Nanobody variants against a DUF2187 domain-containing protein

The target is a DUF2187 domain-containing protein from Bacillales.

Target sequence: MKFSLGDKIRVKHINYDHKMRVQQPMPSIIGMKGIVDKMSVMEENAYYIKLENGKLALLYEDEIELI

Starting nanobody, numbered sequentially along the chain: EVQLVESGGGLVQPGGSLRLSCAASGFTSGYGLDSWVRQAPGKGLEWIGRINFDGSTAYNPSLKSLVTISRDNSKNTLYLQMNSLRAEDTATYYCARNDLEYDSDTGFLFAPGEYWGQGTTVTVSS

The two are predicted to dock like this:
Amino acid sequence: MKFSLGDKIRVKHINYDHKMRVQQPMPSIIGMKGIVDKMSVMEENAYYIKLENGKLALLYEDEIELI
Amino acid sequence: EVQLVESGGGLVQPGGSLRLSCAASGFTSGYGLDSWVRQAPGKGLEWIGRINFDGSTAYNPSLKSLVTISRDNSKNTLYLQMNSLRAEDTATYYCARNDLEYDSDTGFLFAPGEYWGQGTTVTVSS
């Protein structure tokens, strides 16, 4: 199911089949917690997540899970 | 700061073609995602597609056969080519950009903000 603003999430994996992921090394953000900051209109099924390290990440719904 | 200005909108007959331009300035790095989005009157935003910093593209499957996104880096300009236009393609067309920032601590490209142009209106009418 899709996510809503303010949902608490965890990064479960990074799907490099999404074309945005080109040239990224294997990131150490997997397992990191965050909160849905807003939905992306520029990417279908993507969300801006404010991660616990204070940074804003654009993550797809298949890359995150509710906690 | 990034600034985006769309142009090329106007009136076109059904079956016609149109190329929209998006002039960009203030690019920070080579890590940018450029997108086209549209909004028909009284409707929500509809994603058209994007071009990644490496030049690869992704499209909304329902629009894939009608549109082509390209970029001319020497002119800092993003293009949307639209063909076989129909009345339902009447909309305001926006370009948008995520600047992505590499974080060496995590090895991840973060997206600290998005930028939008003011839009250009396309009307498809006989």

All structures and changes in binding described here are computed predictions, not measurements.

What does p.Asp54Val + p.Leu109Tyr do in the binder's CDR2 and CDR3 loops? The modelled interface improves, and this design becomes the template, the best so far and the base for further changes. Position 54 has no steady target contact before or after, while Tyr109 lies against target Gln24 as leucine does. Elsewhere, binder Arg50 gains contact with target Lys19, and binder Trp116 loses target Met42. Neither change can be credited alone.

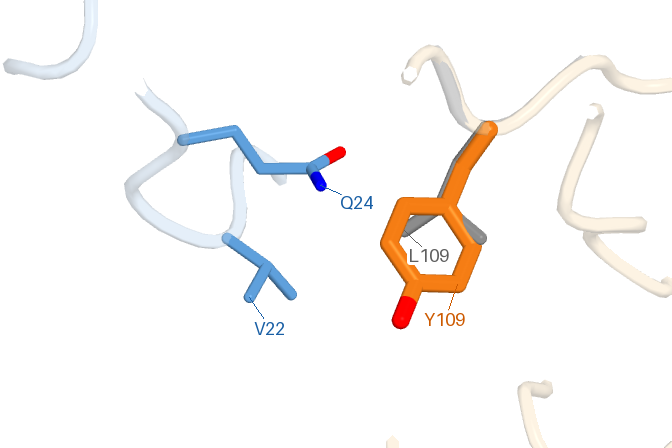
The p.Leu109Tyr change, with the old side chain gray, the new one orange, and target Val22 and Gln24 blue. Dashes in these pictures mark polar contacts in a single prediction; some don't hold up in repeat predictions, and the text doesn't count them.

How does p.Arg50Phe fare in CDR2? It leaves the modelled interface about the same, so the template keeps arginine. Both side chains rest against target Lys19, Met20 and Glu43, but phenylalanine cannot form arginine's salt bridge with Glu43. Among neighbouring shifts, binder Ala58 reaches target Lys19, and binder Ser35 loses a hydrogen bond to the backbone of target Met42. The salt bridge appears dispensable when the packing is preserved.

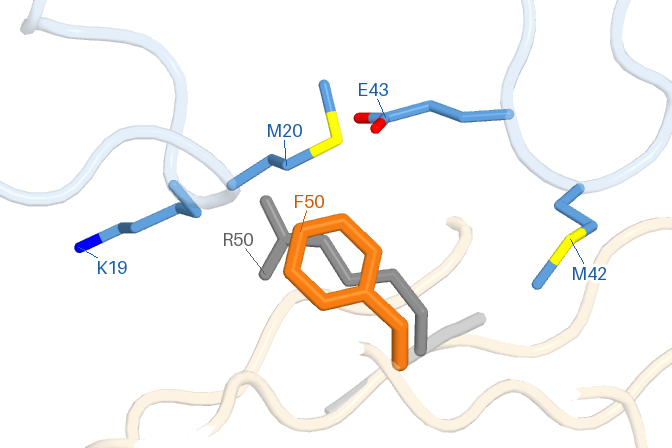
The p.Arg50Phe change beside target Lys19, Met20, Met42 and Glu43.

What follows from p.Thr106Ser + p.Ala111Pro in CDR3? The modelled interface deteriorates sharply, and the pair is dropped. In the template, binder Thr106 and Ala111 make backbone-to-backbone hydrogen bonds with target Ser28 and Leu56, respectively. The new design cannot be placed reliably on the target, so its contacts are unknown. Proline lacks a backbone amide hydrogen, and serine lacks a methyl group that may help threonine sit against target Ile29. Either loss could matter.

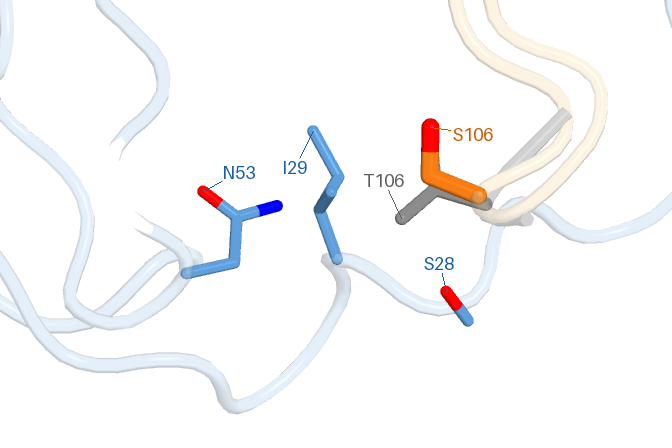
The p.Thr106Ser change with target Ser28, Ile29 and Asn53.

What is the effect of p.Asp105Ser + p.Phe110Arg, also in CDR3? There is a large deterioration in the modelled interface, and the template stands. Binder Asp105 only grazes target Ser28, whereas Phe110 lies across target Leu51, Lys55, Leu56 and Ala57. No dependable bound arrangement emerges for the variant. Placing a positive charge on a largely nonpolar patch beside a lysine is a plausible cause, although the two changes are not separated.

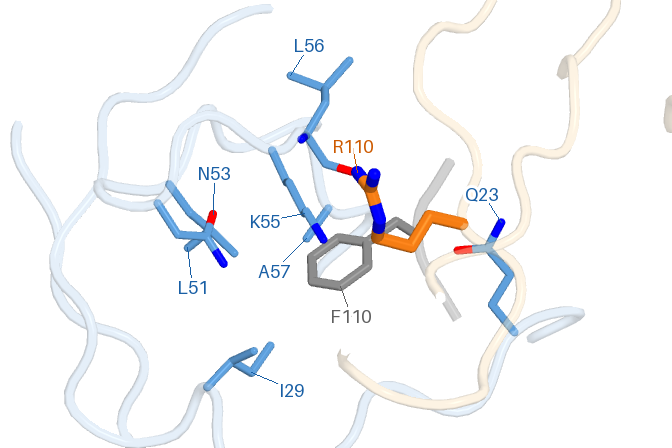
The p.Phe110Arg change among target residues including Leu51, Lys55, Leu56 and Ala57.

What happens with p.Phe108Asn in CDR3? The modelled interface deteriorates severely, so phenylalanine stays. In the template, its ring touches target Ile14, Arg21, Pro27, Ile29 and Leu59, a mostly hydrophobic cluster. With asparagine, the binder's placement becomes uncertain. This single change shows that the position matters, probably because a small polar amide cannot cover the surface that the ring buries.

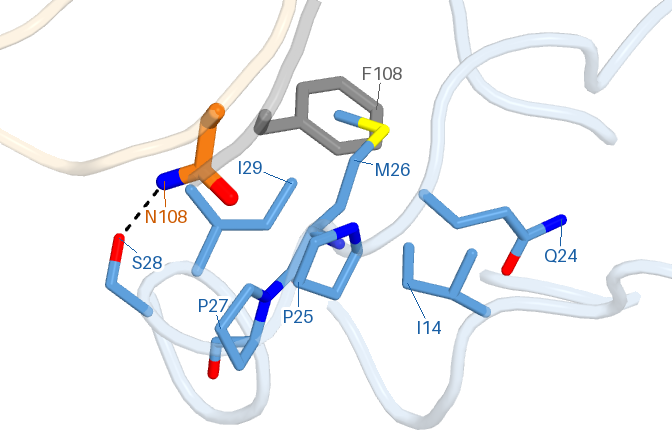
The p.Phe108Asn change with target Ile14 and the stretch from Gln24 to Ile29.

Does p.Pro112Ile, further along CDR3, make a difference? The modelled interface improves, and Ile112 joins the template. Proline only brushes target Leu56, and isoleucine has no consistent target contact, so direct packing does not explain the gain. However, binder Phe108 now reaches target Ala57, and binder Trp116 regains target Met42. Releasing proline's constraint on the backbone may let the loop settle more favorably.

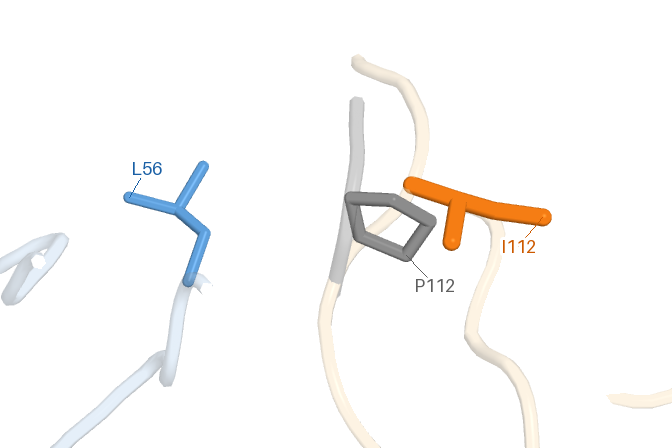
The p.Pro112Ile change near target Leu56.

What comes of p.Thr57Trp in CDR2? The modelled interface is essentially unchanged, and the template retains threonine. Both residues only skim target Lys19, while binder Trp47 loses contact with target Glu43. The much larger indole ring finds no new partner, which suggests that this position lies at the rim of the interface.

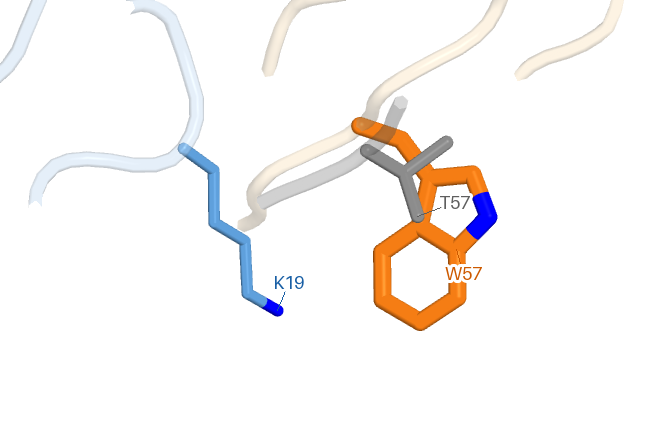
The p.Thr57Trp change near target Lys19.

How does CDR3 respond to p.Phe108Leu + p.Ala111Glu? The modelled interface deteriorates greatly, and neither change is kept. Leu108 still touches target Ile29 and Leu59 but gives up Ile14, Arg21, Pro27 and Ala57. Glu111 preserves the backbone bond to target Leu56, packs against that residue and adds a salt bridge with target Lys38. Among other rearrangements, binder Ser35 and Trp47 lose their hydrogen bonds to target Met42. Reduced hydrophobic coverage at 108 is a likely contributor, though glutamate may share the responsibility.

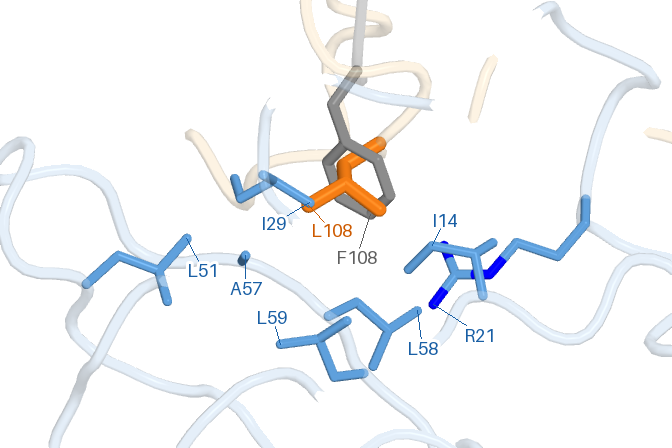
The p.Phe108Leu change among target residues including Ile14, Arg21, Ile29, Ala57 and Leu59.

What does removing a hydroxyl group from CDR3 with p.Tyr109Phe do? The modelled interface holds about level, and tyrosine remains. In the current template, Tyr109 leans on target Val22, whereas phenylalanine makes only glancing contact with target Gln24. Neither the hydroxyl nor that particular contact seems essential.

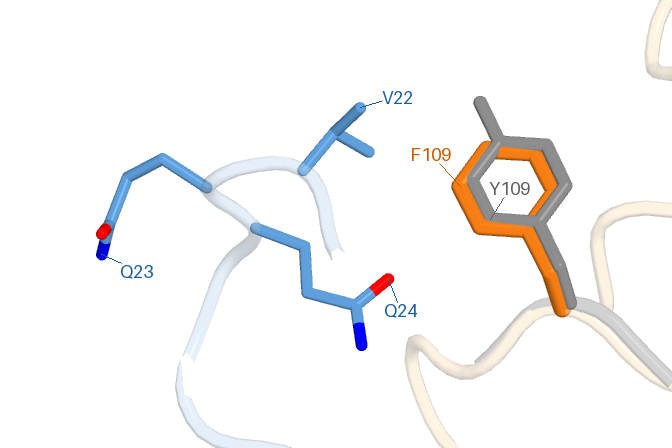
The p.Tyr109Phe change beside target Val22, Gln23 and Gln24.

Where does the CDR3 pair p.Ala111Tyr + p.Glu114Asn lead? The modelled interface deteriorates, and the template is retained. Tyr111 keeps alanine's contact with target Tyr48 and its backbone bond to Leu56, adding packing against the latter. Asn114 still touches target Met42 but loses glutamate's salt bridge with Lys38, along with its hydrogen bond and packing with Tyr48. These losses point to the shorter, neutral residue at 114, although a cost from tyrosine's bulk cannot be excluded.

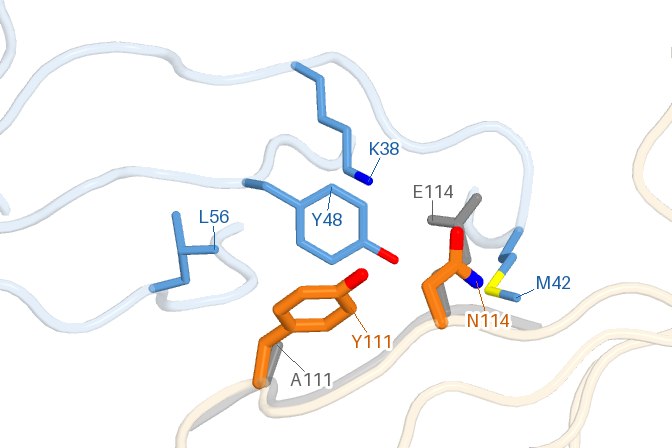
The p.Ala111Tyr + p.Glu114Asn changes with target Lys38, Met42, Tyr48 and Leu56.

What does p.Ser35Lys bring to CDR1? The modelled interface comes out much the same, so serine stays. Lysine keeps contact with target Met42 and forms a salt bridge with Glu43, but gives up serine's hydrogen bond to the Met42 backbone. In the binder's framework, Leu45 loses target Val41 and Trp47 loses target Met42. The new charge pair and these losses may roughly cancel.

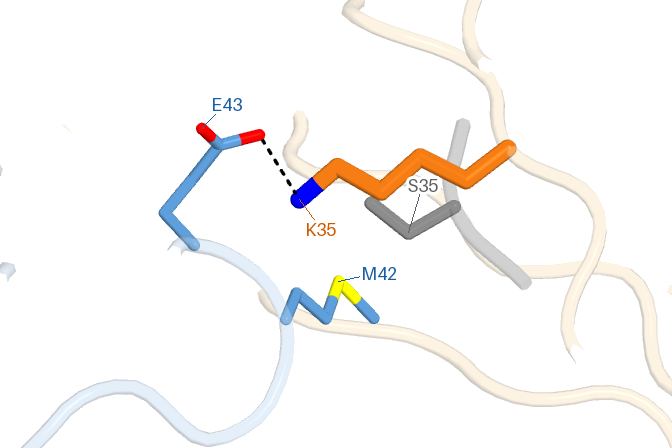
The p.Ser35Lys change beside target Met42 and Glu43.

How does p.Ser56Asp + p.Tyr102Arg, spanning CDR2 and CDR3, compare with the template? The modelled interface shows no clear change, and the pair is not carried forward. Asp56 sits against target Lys19, which serine only brushes, while Arg102 loses tyrosine's faint contact with target Gln24. Binder Phe108 also loses target Ile14. Both changed positions look peripheral, though opposing effects could be hidden.

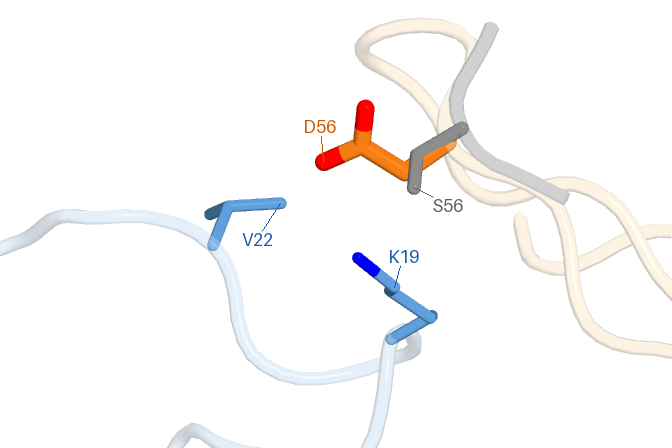
The p.Ser56Asp change with target Lys19 and Val22.

What results from p.Ala111Val in CDR3? The modelled interface improves greatly, and this design becomes the template. Valine keeps alanine's backbone hydrogen bond with target Leu56 and its contact with Tyr48, and also packs against Leu56. Both target residues lie in strands. Valine's compact, branched side chain favors an extended backbone, so it may support the pairing while filling nonpolar space. Glutamate and tyrosine reach Leu56 too, but their accompanying changes prevent a clean comparison.

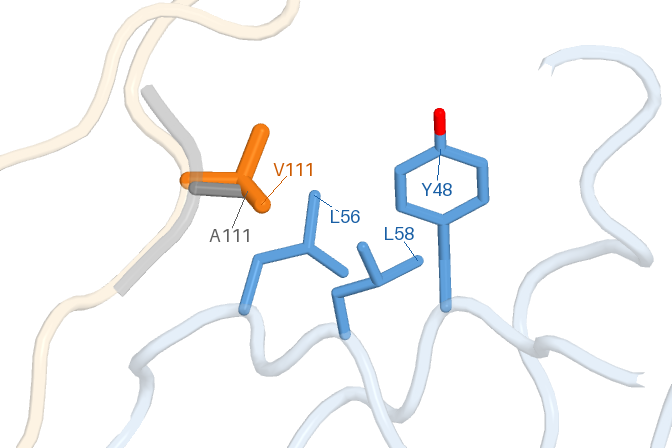
The p.Ala111Val change with target Tyr48, Leu56 and Leu58.

What happens when CDR3 carries p.Asn98Ile + p.Phe110Tyr? The modelled interface deteriorates, so both changes are set aside. Ile98 touches target Met42 in place of asparagine's hydrogen bond and packing with target Tyr48. Tyr110 gains a hydrogen bond to target Asn53 but loses phenylalanine's contacts with Ile29 and Leu51. Binder Arg50 and Asn52 also lose target Met20. The new contacts apparently fail to repay the losses, and either change could be responsible.

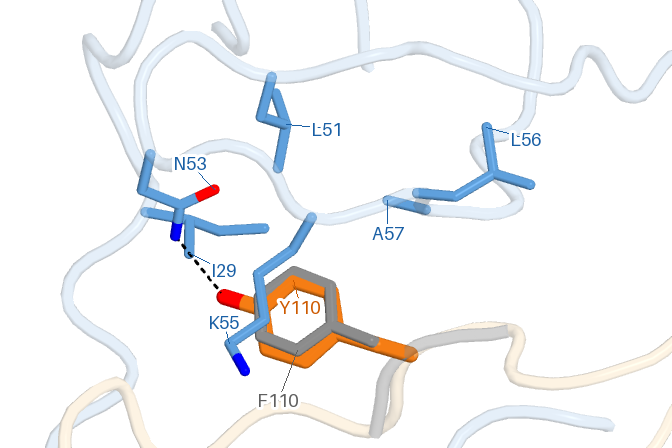
The p.Phe110Tyr change among target residues including Ile29, Leu51 and Asn53.

How does p.Tyr109Ile perform in CDR3? The modelled interface deteriorates, leaving the template as it is. Tyrosine now rests on target Val22 and Gln23, whereas isoleucine meets Gln24 instead, and binder Asn52 stops packing against target Met20. Since phenylalanine is tolerated here, a flat aromatic ring may suit this target loop better than a branched aliphatic chain.

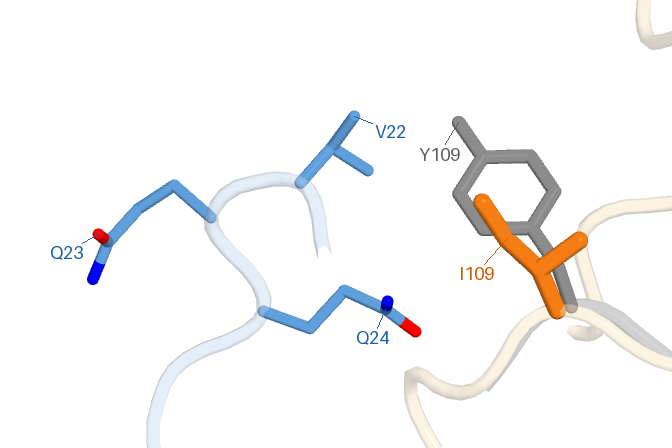
The p.Tyr109Ile change beside target Val22, Gln23 and Gln24.

What is the outcome of p.Phe110Met in CDR3? A steep deterioration of the modelled interface follows, and phenylalanine is kept. Methionine retains target Leu51, Lys55 and Ala57 but misses Ile29 and Leu56. Binder Val111 trades target Tyr48 for Leu58, and gains elsewhere, including a salt bridge from binder Asp105 to target Lys55, do not compensate. Hydrophobicity alone seems insufficient, and this patch probably needs the breadth and rigidity of a nonpolar ring.

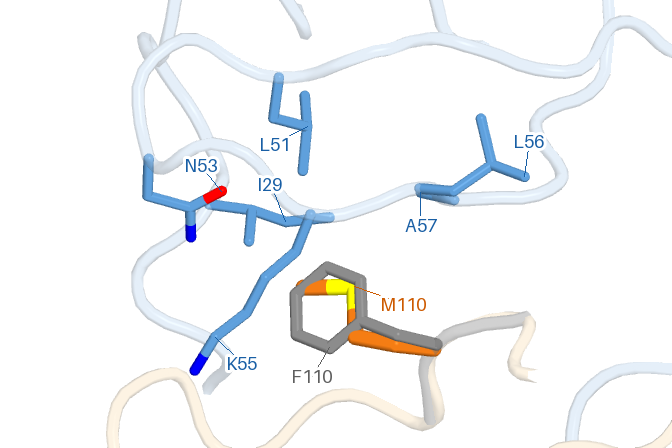
The p.Phe110Met change with target Ile29, Leu51, Asn53, Lys55, Leu56 and Ala57.

The best design overall carries p.Asp54Val + p.Leu109Tyr + p.Ala111Val + p.Pro112Ile. Its modelled interface is greatly improved over the start and is predicted with confidence.

Final sequence: EVQLVESGGGLVQPGGSLRLSCAASGFTSGYGLDSWVRQAPGKGLEWIGRINFVGSTAYNPSLKSLVTISRDNSKNTLYLQMNSLRAEDTATYYCARNDLEYDSDTGFYFVIGEYWGQGTTVTVSS

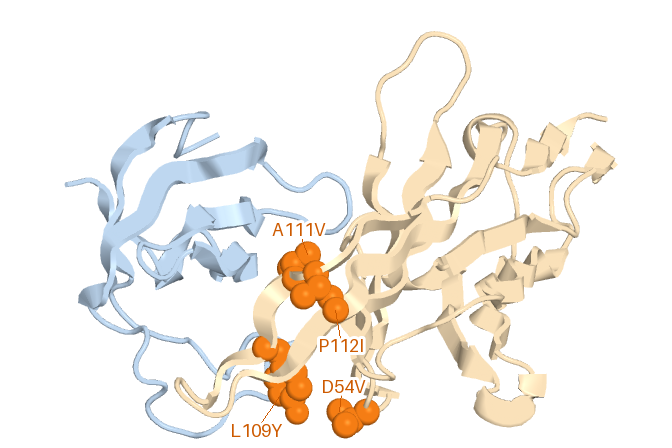
The whole final complex, with the target pale blue, the binder pale orange and side chains that differ from the start as orange spheres.

For this target, the predictions favor an interface carried by the binder's CDR3. They favor phenylalanine at 108, against target Ile14, Pro27, Ile29 and Leu59, and again at 110, against target Ile29, Leu51 and Lys55 to Ala57. An aromatic ring suits 109, and valine at 111 combines packing with a backbone bond to target Leu56. Isoleucine does better than proline at 112, apparently indirectly. Binder Asn98 and Glu114, which hydrogen-bond to target Tyr48, and Thr106, which pairs with target Ser28, look worth keeping, although that evidence comes from combined changes.

The predictions argue against replacing either of those phenylalanines with a smaller, polar or flexible residue and, less certainly, against proline at 111. Added bulk or charge at the rim brings no clear benefit, and a new salt bridge or hydrogen bond gives no predicted gain in designs that also lose established packing.